Designing an antibody Fv against a ParE-like toxin

The target is a bacterial type II toxin-antitoxin system ParE-like toxin domain-containing protein.

Target sequence: MRLLETAKFQRLRKRLKDRQEHDALKEAVLRILEDPSAGKKLKGEFKDLLSYRFQVRGRARRLIYKRDGDTITLLSFGPRQGVYK

Starting Fv, with VH and VL each numbered sequentially: VH: DVQLQESGPSLVKPSQTLSLTCSVTGDSIKGKDWSWIRKFPGNRLEYMGFVMSNGSTIYNPSLKSRISITRDTSKNQYYLDLNSVTTEDTATYYCANLARGYWGQGTLVTVSA VL: DIVLTQSPATLSVTPGNSVSLSCRASQSVRFLLHWYQQKSHESPRLLIKYASFLASGIPSRFSGSGSGTDFTLSINSVETEDFGMYFCQQSSSALATFGGGTKLEIK

The two are predicted to dock like this:
């Protein structure tokens, strides 16, 4: 799969200071590159987006992405609250 | 099984346009990304560009004024046009889908007077 | 542009021995580095994806490692069918780039 990042995603990723957060995000990205259907389809106005759940030290995180053909675009990640905006 | 086949001229004169066709069988090109890649004498590979599933294109900046990649989903084909060729454009041209590991057999195009 | 530098340019090996091929990126590509084999008169064949994942149908004697800027393709117990060109390719940018290749030849 080809991987693209939005400007928002890049800013969020670069602000991570914790190695465990970096490693967990890397693993989550790798999982969806190997299985693009692993995320859950969102409803309503976000129906073209997928959400992949992962954890950092037992705390829930979401990775928001879309798939267009053979391209994965990473849009956002973070705690469940606010990540779907 | 999916097959990609390049077709077009094997000899093109300098200053002309090199036009190639990639015919895809065994799968639809709709909803997927499709690339052109070339290998120069001496085994250097260059990624020329691709057309995305939404019809948008991304081109190598070194080629941006000369290259056009288009597709016809009804024929299950996509195309390369490279304008104003020189002898430095002599290469083996491949159509490909890198995400899926699909490559055509390659076609040698020689640019010579 | 992200430049991929492969070394050595040529590697001579006796079948049965193991080898390692190097690919170095001019800036971090994280894990977005892939390895291809190309034999004479054949199309490139994907060996390793995302630094370390074996592509479908590829023998387990091939392995990949590394992240960031330094990557290695290893072939354990080289077989005669393994001779040919090996390329690394990055997918960290929208446009892929390829390394200059390593020729693996019989000693």
């Amino acid at each position: 799969m080809r991987l693209l990042e939005t400007a928002k995603f890049q800013r969020l990723r670069k602000r991570l200071k914790d190695r465990q957060e970096h490693d967990a995000l890397k693993e989550a990205v790798l999982r969806i590159l190997e299985d693009p259907s692993a995320g859950k389809k969102l409803k309503g106005e976000f129906k073209d987006l997928l959400s992949y759940r992962f954890q950092v030290r037992g705390r829930a995180r979401r990775l928001i992405y879309k798939r267009d053909g053979d391209t994965i675009t990473l849009l956002s990640f973070g705690p469940r609250q606010g990540v779907y905006k | 099984d999916v097959q990609l086949q390049e077709s077009g001229p094997s000899l093109v004169k300098p200053s002309q346009t090199l036009s190639l066709t990639c015919s895809v069988t065994g799968d639809s090109i709709k909803g997927k990304d499709w690339s052109w890649i070339r290998k120069f004498p001496g085994n250097r590979l260059e990624y020329m560009g691709f057309v995305m599933s939404n019809g948008s294109t991304i081109y190598n900046p070194s080629l941006k004024s000369r290259i056009s990649i288009t597709r016809d989903t009804s024929k299950n084909q996509y195309y390369l046009d490279l304008n104003s060729v020189t002898t430095e454009d002599t290469a083996t041209y491949y159509c490909a889908n890198l995400a899926r590991g699909y490559w055509g057999q390659g076609t040698l195009v020689t640019v010579s007077a | 542009d992200i430049v991929l530098t492969q070394s050595p340019a040529t590697l001579s090996v006796t079948p049965g021995n193991s080898v390692s091929l190097s690919c170095r990126a001019s800036q971090s590509v994280r894990f977005l580095l892939h390895w291809y084999q190309q034999k004479s008169h054949e199309s490139p064949r994907l060996l390793i994806k995302y630094a370390s994942f074996l592509a479908s149908g590829i023998p387990s004697r091939f392995s990949g490692s590394g992240s960031g800027t330094d990557f290695t393709l290893s072939i354990n117990s080289v077989e005669t069918e393994d001779f040919g060109m090996y390329f690394c390719q990055q997918s960290s940018s929208a446009l892929a780039t390829f390394g200059g290749g390593t020729k693996l030849e019989i000693k």

All structures and binding changes here come from a model's predictions, not from measurements.

1. Where does VH Ser56Leu and Arg100Asp, with VL Arg30Ser and Phe53Thr, stand against the starting baseline? About level in predicted binding, so nothing is kept. Salt bridges vanish between VH Arg100 and target Asp70 and between VL Arg30 and target Glu5. Both arginines also sat near target arginines, so relief from repulsion may offset the loss. VL Thr53 only grazes target Leu30, and VH position 56 stays out of steady contact.

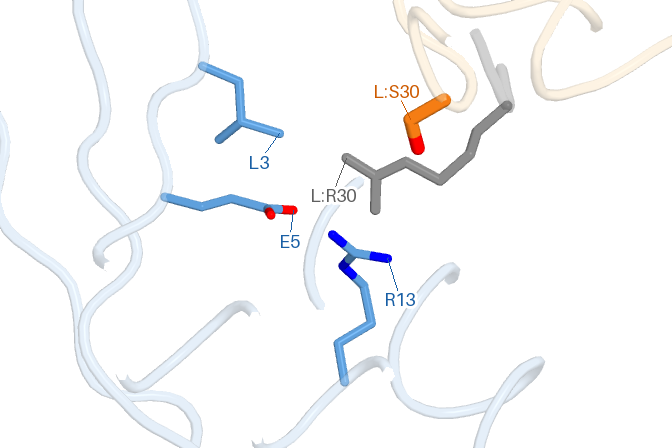
VL Arg30Ser near target Glu5 and Arg13, with the old side chain gray, the new one orange and target residues blue. These views use one predicted model apiece and draw its polar contacts as dashes; the text follows the consensus of the predictions, so the two can differ.

2. Would VH Met52Arg bind more weakly than the baseline, or more strongly? Probably neither; the prediction is roughly equal, and methionine stays. This CDR-H2 substitution gives up packing against target Thr71 and puts a positive charge near target Arg2. The contacts don't explain why that costs so little.

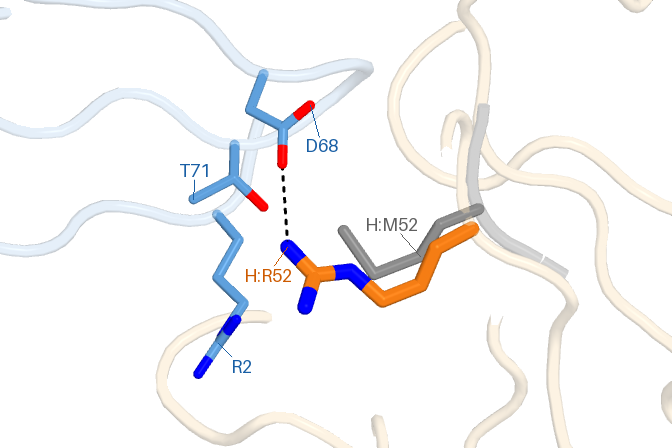
VH Met52Arg near target Arg2 and Thr71, with the old binder overlaid on the new pose.

3. Would VL Arg30Tyr, Ser91Gly, Ser92Thr and Ser93Thr hurt binding? No, they are predicted to help, and this variant becomes the baseline. In CDR-L1, VL Tyr30 rests against target Arg13, removing a like-charge pairing at the price of the salt bridge to target Glu5. The new CDR-L3 residues lightly brush the target strand from Arg2 to Leu4. The gain belongs to the group.

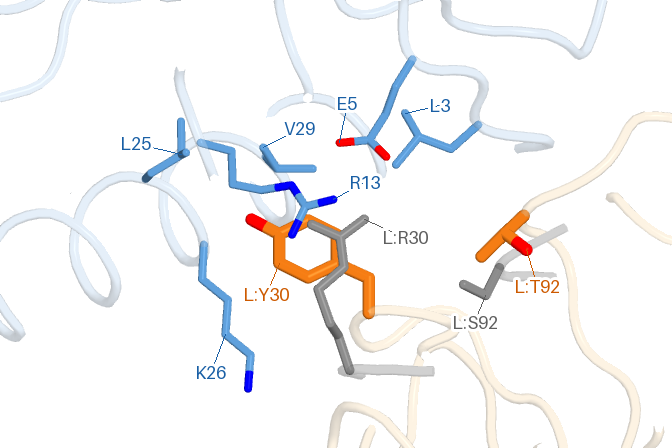
VL Arg30Tyr and Ser92Thr with target Leu3, Glu5 and Arg13.

4. Does VL Tyr30Asn favor binding or disfavor it? The model disfavors it, so tyrosine stays. Asparagine loses the packing against target Arg13 and finds no lasting replacement. That suggests the ring contributes something beyond merely removing a positive charge.

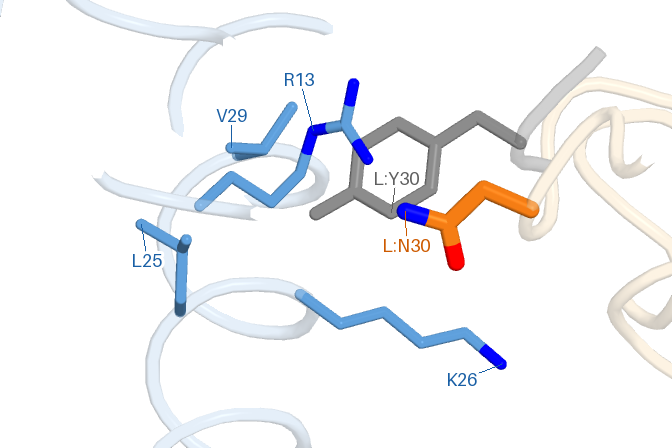
VL Tyr30Asn with target Arg13, Leu25 and Lys26.

5. After VH Lys32Arg and VL Leu32Ile, Gly91Asn and Thr92Asp, how well does the Fv bind? About as well as before, by prediction, and the baseline holds. VH Arg32 gains a salt bridge to target Asp70, VL Ile32 keeps contact with target Leu3, and VL Asn91 meets target Arg2. VL Asp92 hydrogen-bonds to target Gln10 and the backbone of target Glu5, but repulsion from that glutamate may cancel the gains.

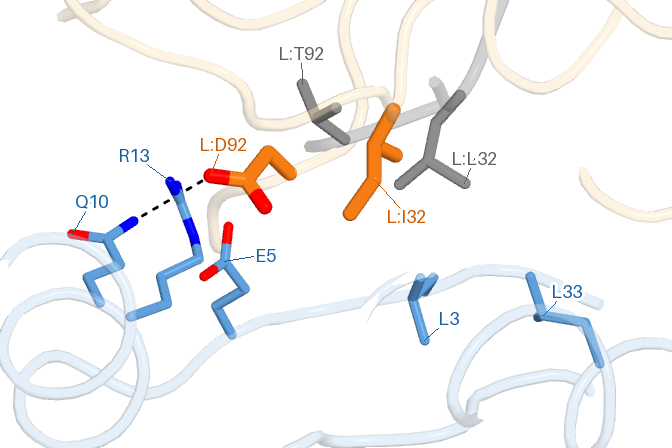
VL Thr92Asp and Leu32Ile with target Leu3, Glu5 and Gln10.

6. Would VL Phe31Trp tighten or loosen the grip? It is predicted to loosen it greatly, and is dropped. VL Phe31 nestles against Lys26, Val29, Leu30 and Leu33 on a target helix. With tryptophan, the model cannot place the binder reliably, perhaps because the larger ring does not fit.

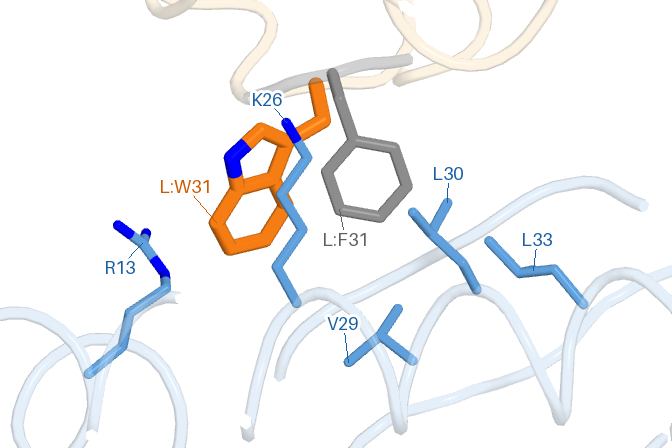
VL Phe31Trp with target Lys26, Val29, Leu30 and Leu33.

7. Where does VH Asp33Tyr and Arg100His, with VL Phe31Ile and Gly91Thr, stand? Far behind the baseline in predicted binding, with no dependable structure. The rejected variant removes charges that pair VH Asp33 with target Arg2 and VH Arg100 with target Asp70, along with the VL Phe31 ring. Any of these losses could matter.

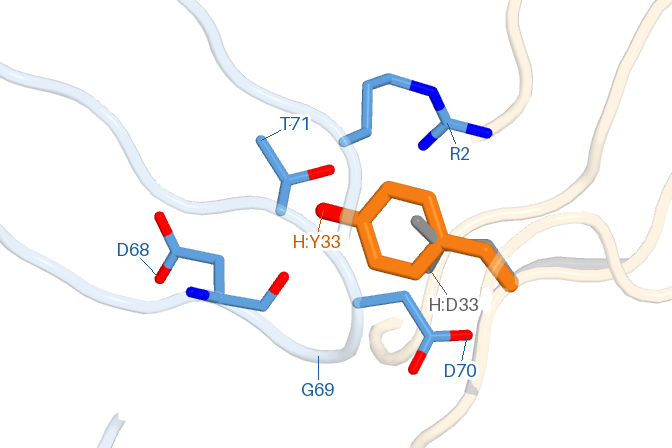
VH Asp33Tyr, overlaid on the baseline pose, with target Arg2, Asp70 and Thr71.

8. Would VH Phe50Pro with VL Tyr30Lys, Phe31Gln and Gly91Asp make binding weaker or stronger? Much weaker, the model predicts, and none is kept. The aromatic rings that met target Arg2, Arg13 and the helix around Val29 all disappear. No convincing complex emerges, so the individual effects are unknown.

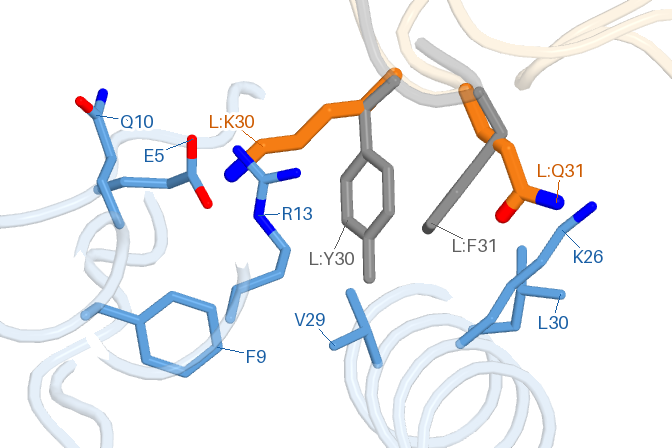
VL Phe31Gln and Tyr30Lys, overlaid on the baseline pose, with target Arg13, Lys26 and Val29.

9. Would VL Gly91Leu hurt how the binder sticks? Yes, it's predicted to hurt badly, leaving the binder's placement uncertain. Glycine, which stays, only skims target Arg2 and Leu3. Its value may lie in leaving room or in letting CDR-L3 adopt a suitable shape.

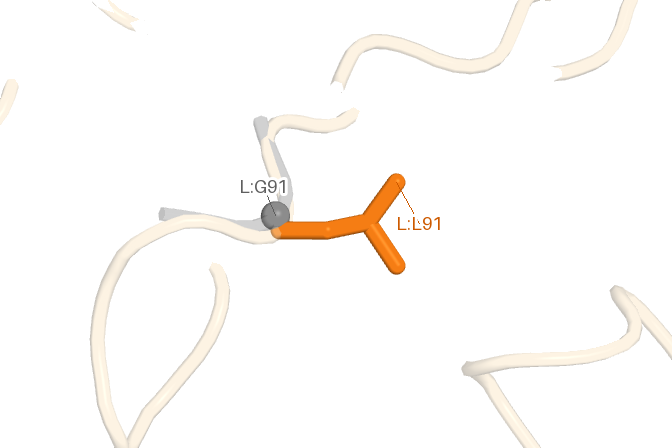
VL Gly91Leu, overlaid on the baseline pose, with no target residue near enough to draw.

10. Does VH Phe50Asp with VL Val29Ile favor binding or disfavor it? The prediction favors it, and both join the baseline. Where VH Phe50 lay against target Arg2, aspartate forms a salt bridge, joining VH Asp33 around that positive charge. VL Ile29 just reaches target Arg13, while neighboring VL Ser28 gains hydrogen bonding to it. These gains apparently outweigh lost hydrogen bonds to target Arg2 and Asp70, though neither substitution is tested alone.

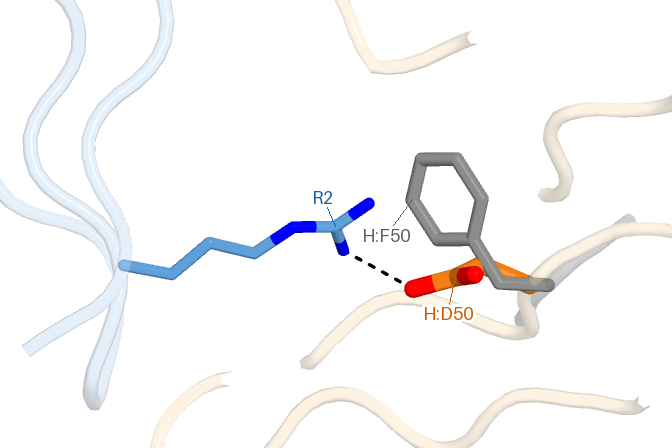
VH Phe50Asp beside target Arg2, with the old binder overlaid on the new pose.

11. After VL Gly91Leu on this new baseline, how well does the Fv bind? Less well than before, the model expects, so glycine stays. Leucine now leans on target Arg2, but VL Tyr50 loses its packing against target Leu3. The added bulk may disturb the surrounding fit.

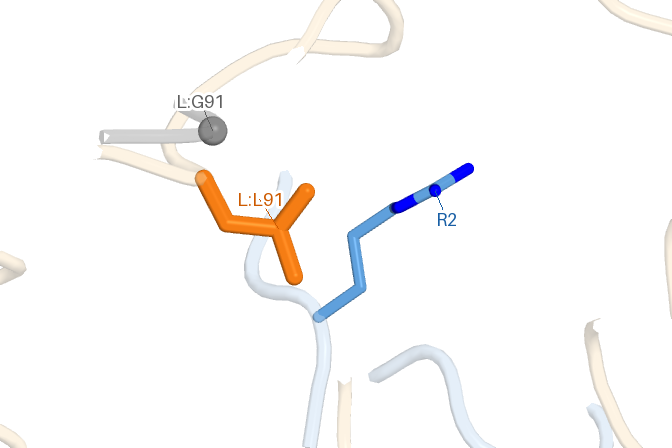
VL Gly91Leu beside target Arg2, with the old binder overlaid on the new pose.

12. Would VL Phe31Tyr and Leu32Ala tighten or loosen the grip? Loosen it sharply, by prediction, and both are discarded. VL Tyr31 retains target Lys26 and Leu30 but loses Val29, while the short VL Ala32 no longer reaches target Leu3. New VH contacts with target Asp70 seem unable to replace this hydrophobic packing.

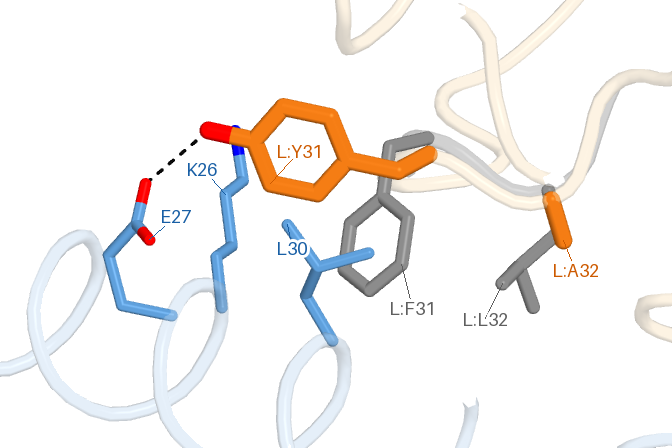
VL Phe31Tyr and Leu32Ala with target Lys26 and Leu30, the old binder overlaid on the new pose.

13. Where do VL Gln27Gly, Ile29Met, Phe31Tyr and Tyr50Phe leave the binder? Far behind the baseline in computed binding, so they are dropped. They remove the VL Gln27 side chain, which bonded to target Lys14, and the hydroxyl of VL Tyr50, which bonded to the target backbone at Met1 and Leu3. With VL Phe31 also changed and no trustworthy structure, the cause is unresolved.

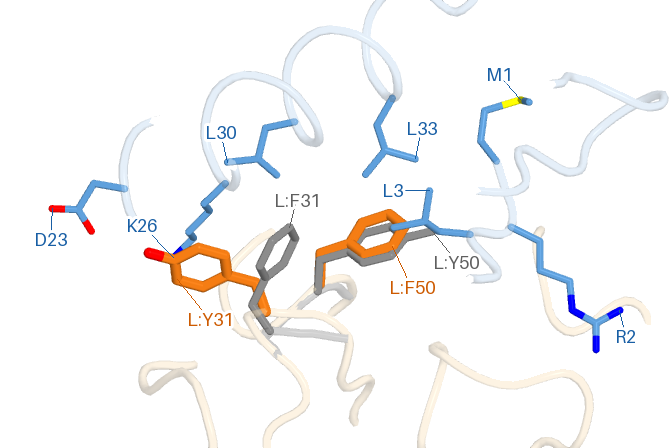
VL Phe31Tyr and Tyr50Phe, overlaid on the baseline pose, with target Met1, Leu3 and Leu30.

14. Would VH Asp33Gly and Asp50Met make binding weaker or stronger? Weaker, the model suggests, and both aspartates stay. Their salt bridges to target Arg2 disappear, leaving VH Met50 in glancing contact. VH Gly33 gains a backbone hydrogen bond to target Asp70, but charge pairing appears to be worth more.

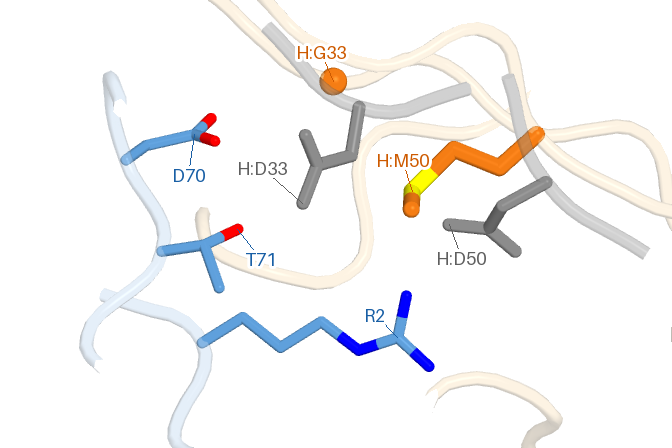
VH Asp33Gly and Asp50Met with target Arg2, Asp70 and Thr71.

15. Would VH Asp50Asn and Ser53Asp, with VL Tyr30Phe and Tyr50Asp, hurt binding? Yes, the predicted damage is severe, and the baseline stands. The variant removes a charge facing target Arg2, the VL Tyr30 hydroxyl near the backbone of target Lys26, and the ring covering target Leu3 and Leu33. It also adds an acid near target Asp68. Without a settled pose, these remain possible causes.

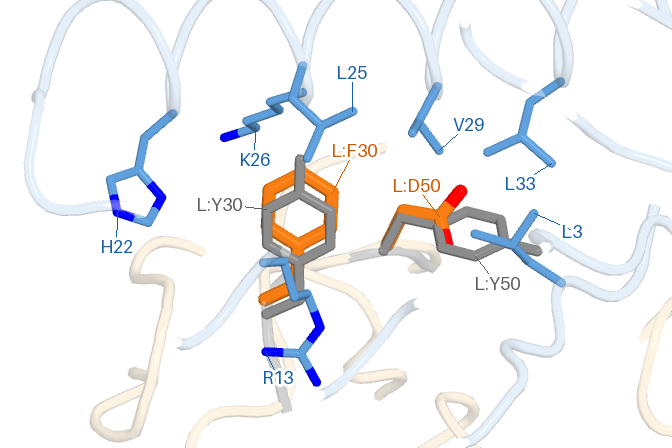
VL Tyr30Phe and Tyr50Asp, overlaid on the baseline pose, with target Leu3, Lys26 and Leu33.

16. Do VL Tyr30Ser and Thr92Asn favor binding or disfavor it? They strongly disfavor it in the model, which finds no reliable arrangement, and neither is kept. Serine is probably too small to span target Arg13, Leu25 and Lys26 as tyrosine does. The backbone pairing of VL Thr92 with target Glu5 may also suffer.

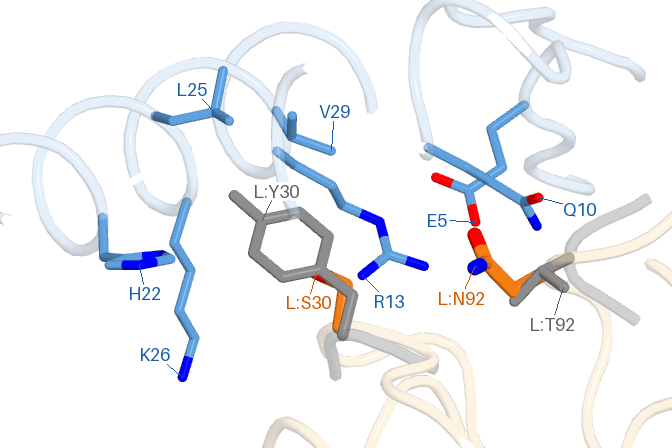
VL Tyr30Ser and Thr92Asn, overlaid on the baseline pose, with target Glu5, Arg13 and Lys26.

17. After VL Leu32Phe, how well does the Fv bind? Far better than before, by prediction, and the substitution is kept. The CDR-L1 ring preserves leucine's contact with target Leu3 and extends to target Glu5. VL Tyr30 gains a hydrogen bond to the backbone of target His22, and VL Thr92 settles against target Leu3 and Leu4. The larger side chain plausibly fills spare room and seats both loops more snugly.

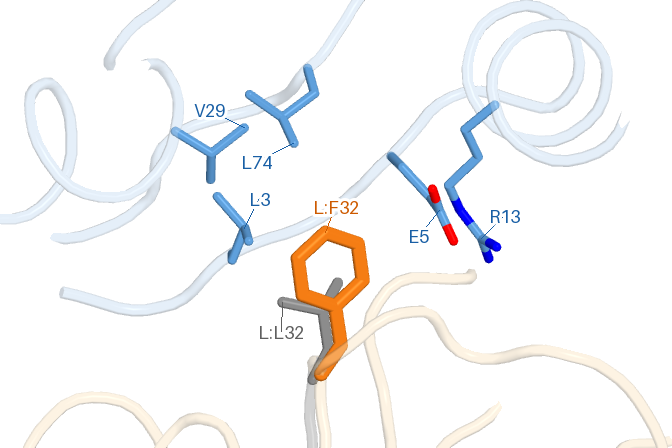
VL Leu32Phe with target Leu3, Glu5 and Val29.

The best design carries VH Phe50Asp and VL Val29Ile, Arg30Tyr, Leu32Phe, Ser91Gly, Ser92Thr and Ser93Thr. It is predicted to bind far better than the start, with a confidently modelled interface.

Final sequence: VH: DVQLQESGPSLVKPSQTLSLTCSVTGDSIKGKDWSWIRKFPGNRLEYMGDVMSNGSTIYNPSLKSRISITRDTSKNQYYLDLNSVTTEDTATYYCANLARGYWGQGTLVTVSA VL: DIVLTQSPATLSVTPGNSVSLSCRASQSIYFFLHWYQQKSHESPRLLIKYASFLASGIPSRFSGSGSGTDFTLSINSVETEDFGMYFCQQGTTALATFGGGTKLEIK

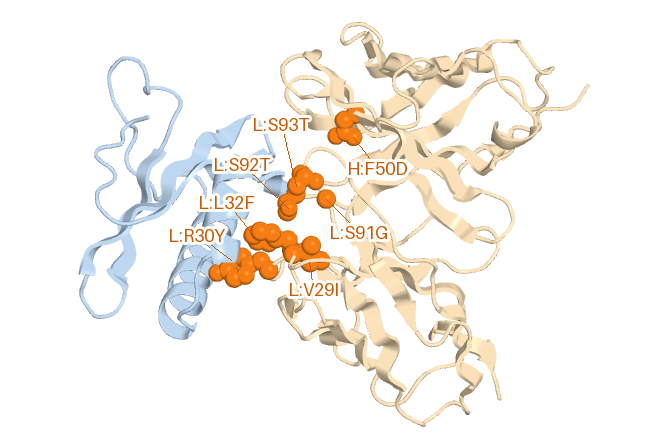
The final complex, with the target pale blue, the binder pale orange and side chains that differ from the start as orange spheres.

So what does this target want? The predictions favor an aromatic VL surface over its helices and first strand. VL Tyr30 covers target Arg13, Leu25 and Lys26, VL Phe31 fits against target Val29 and Leu30, and VL Phe32 spans target Leu3 and Glu5. VL Tyr50 and Thr92 hydrogen-bond to that strand's backbone. From VH, the predictions favor complementary charge, especially Asp33 and Asp50 around target Arg2. VH Arg100 pairs with target Asp70, though its importance is less clear.

The predictions argue against small polar residues at VL position 30, leucine at VL position 91, and stripping away both VH aspartates. Above all, they favor leaving VL Phe31 alone: every variant that replaces it fares far worse, although only tryptophan is tested by itself.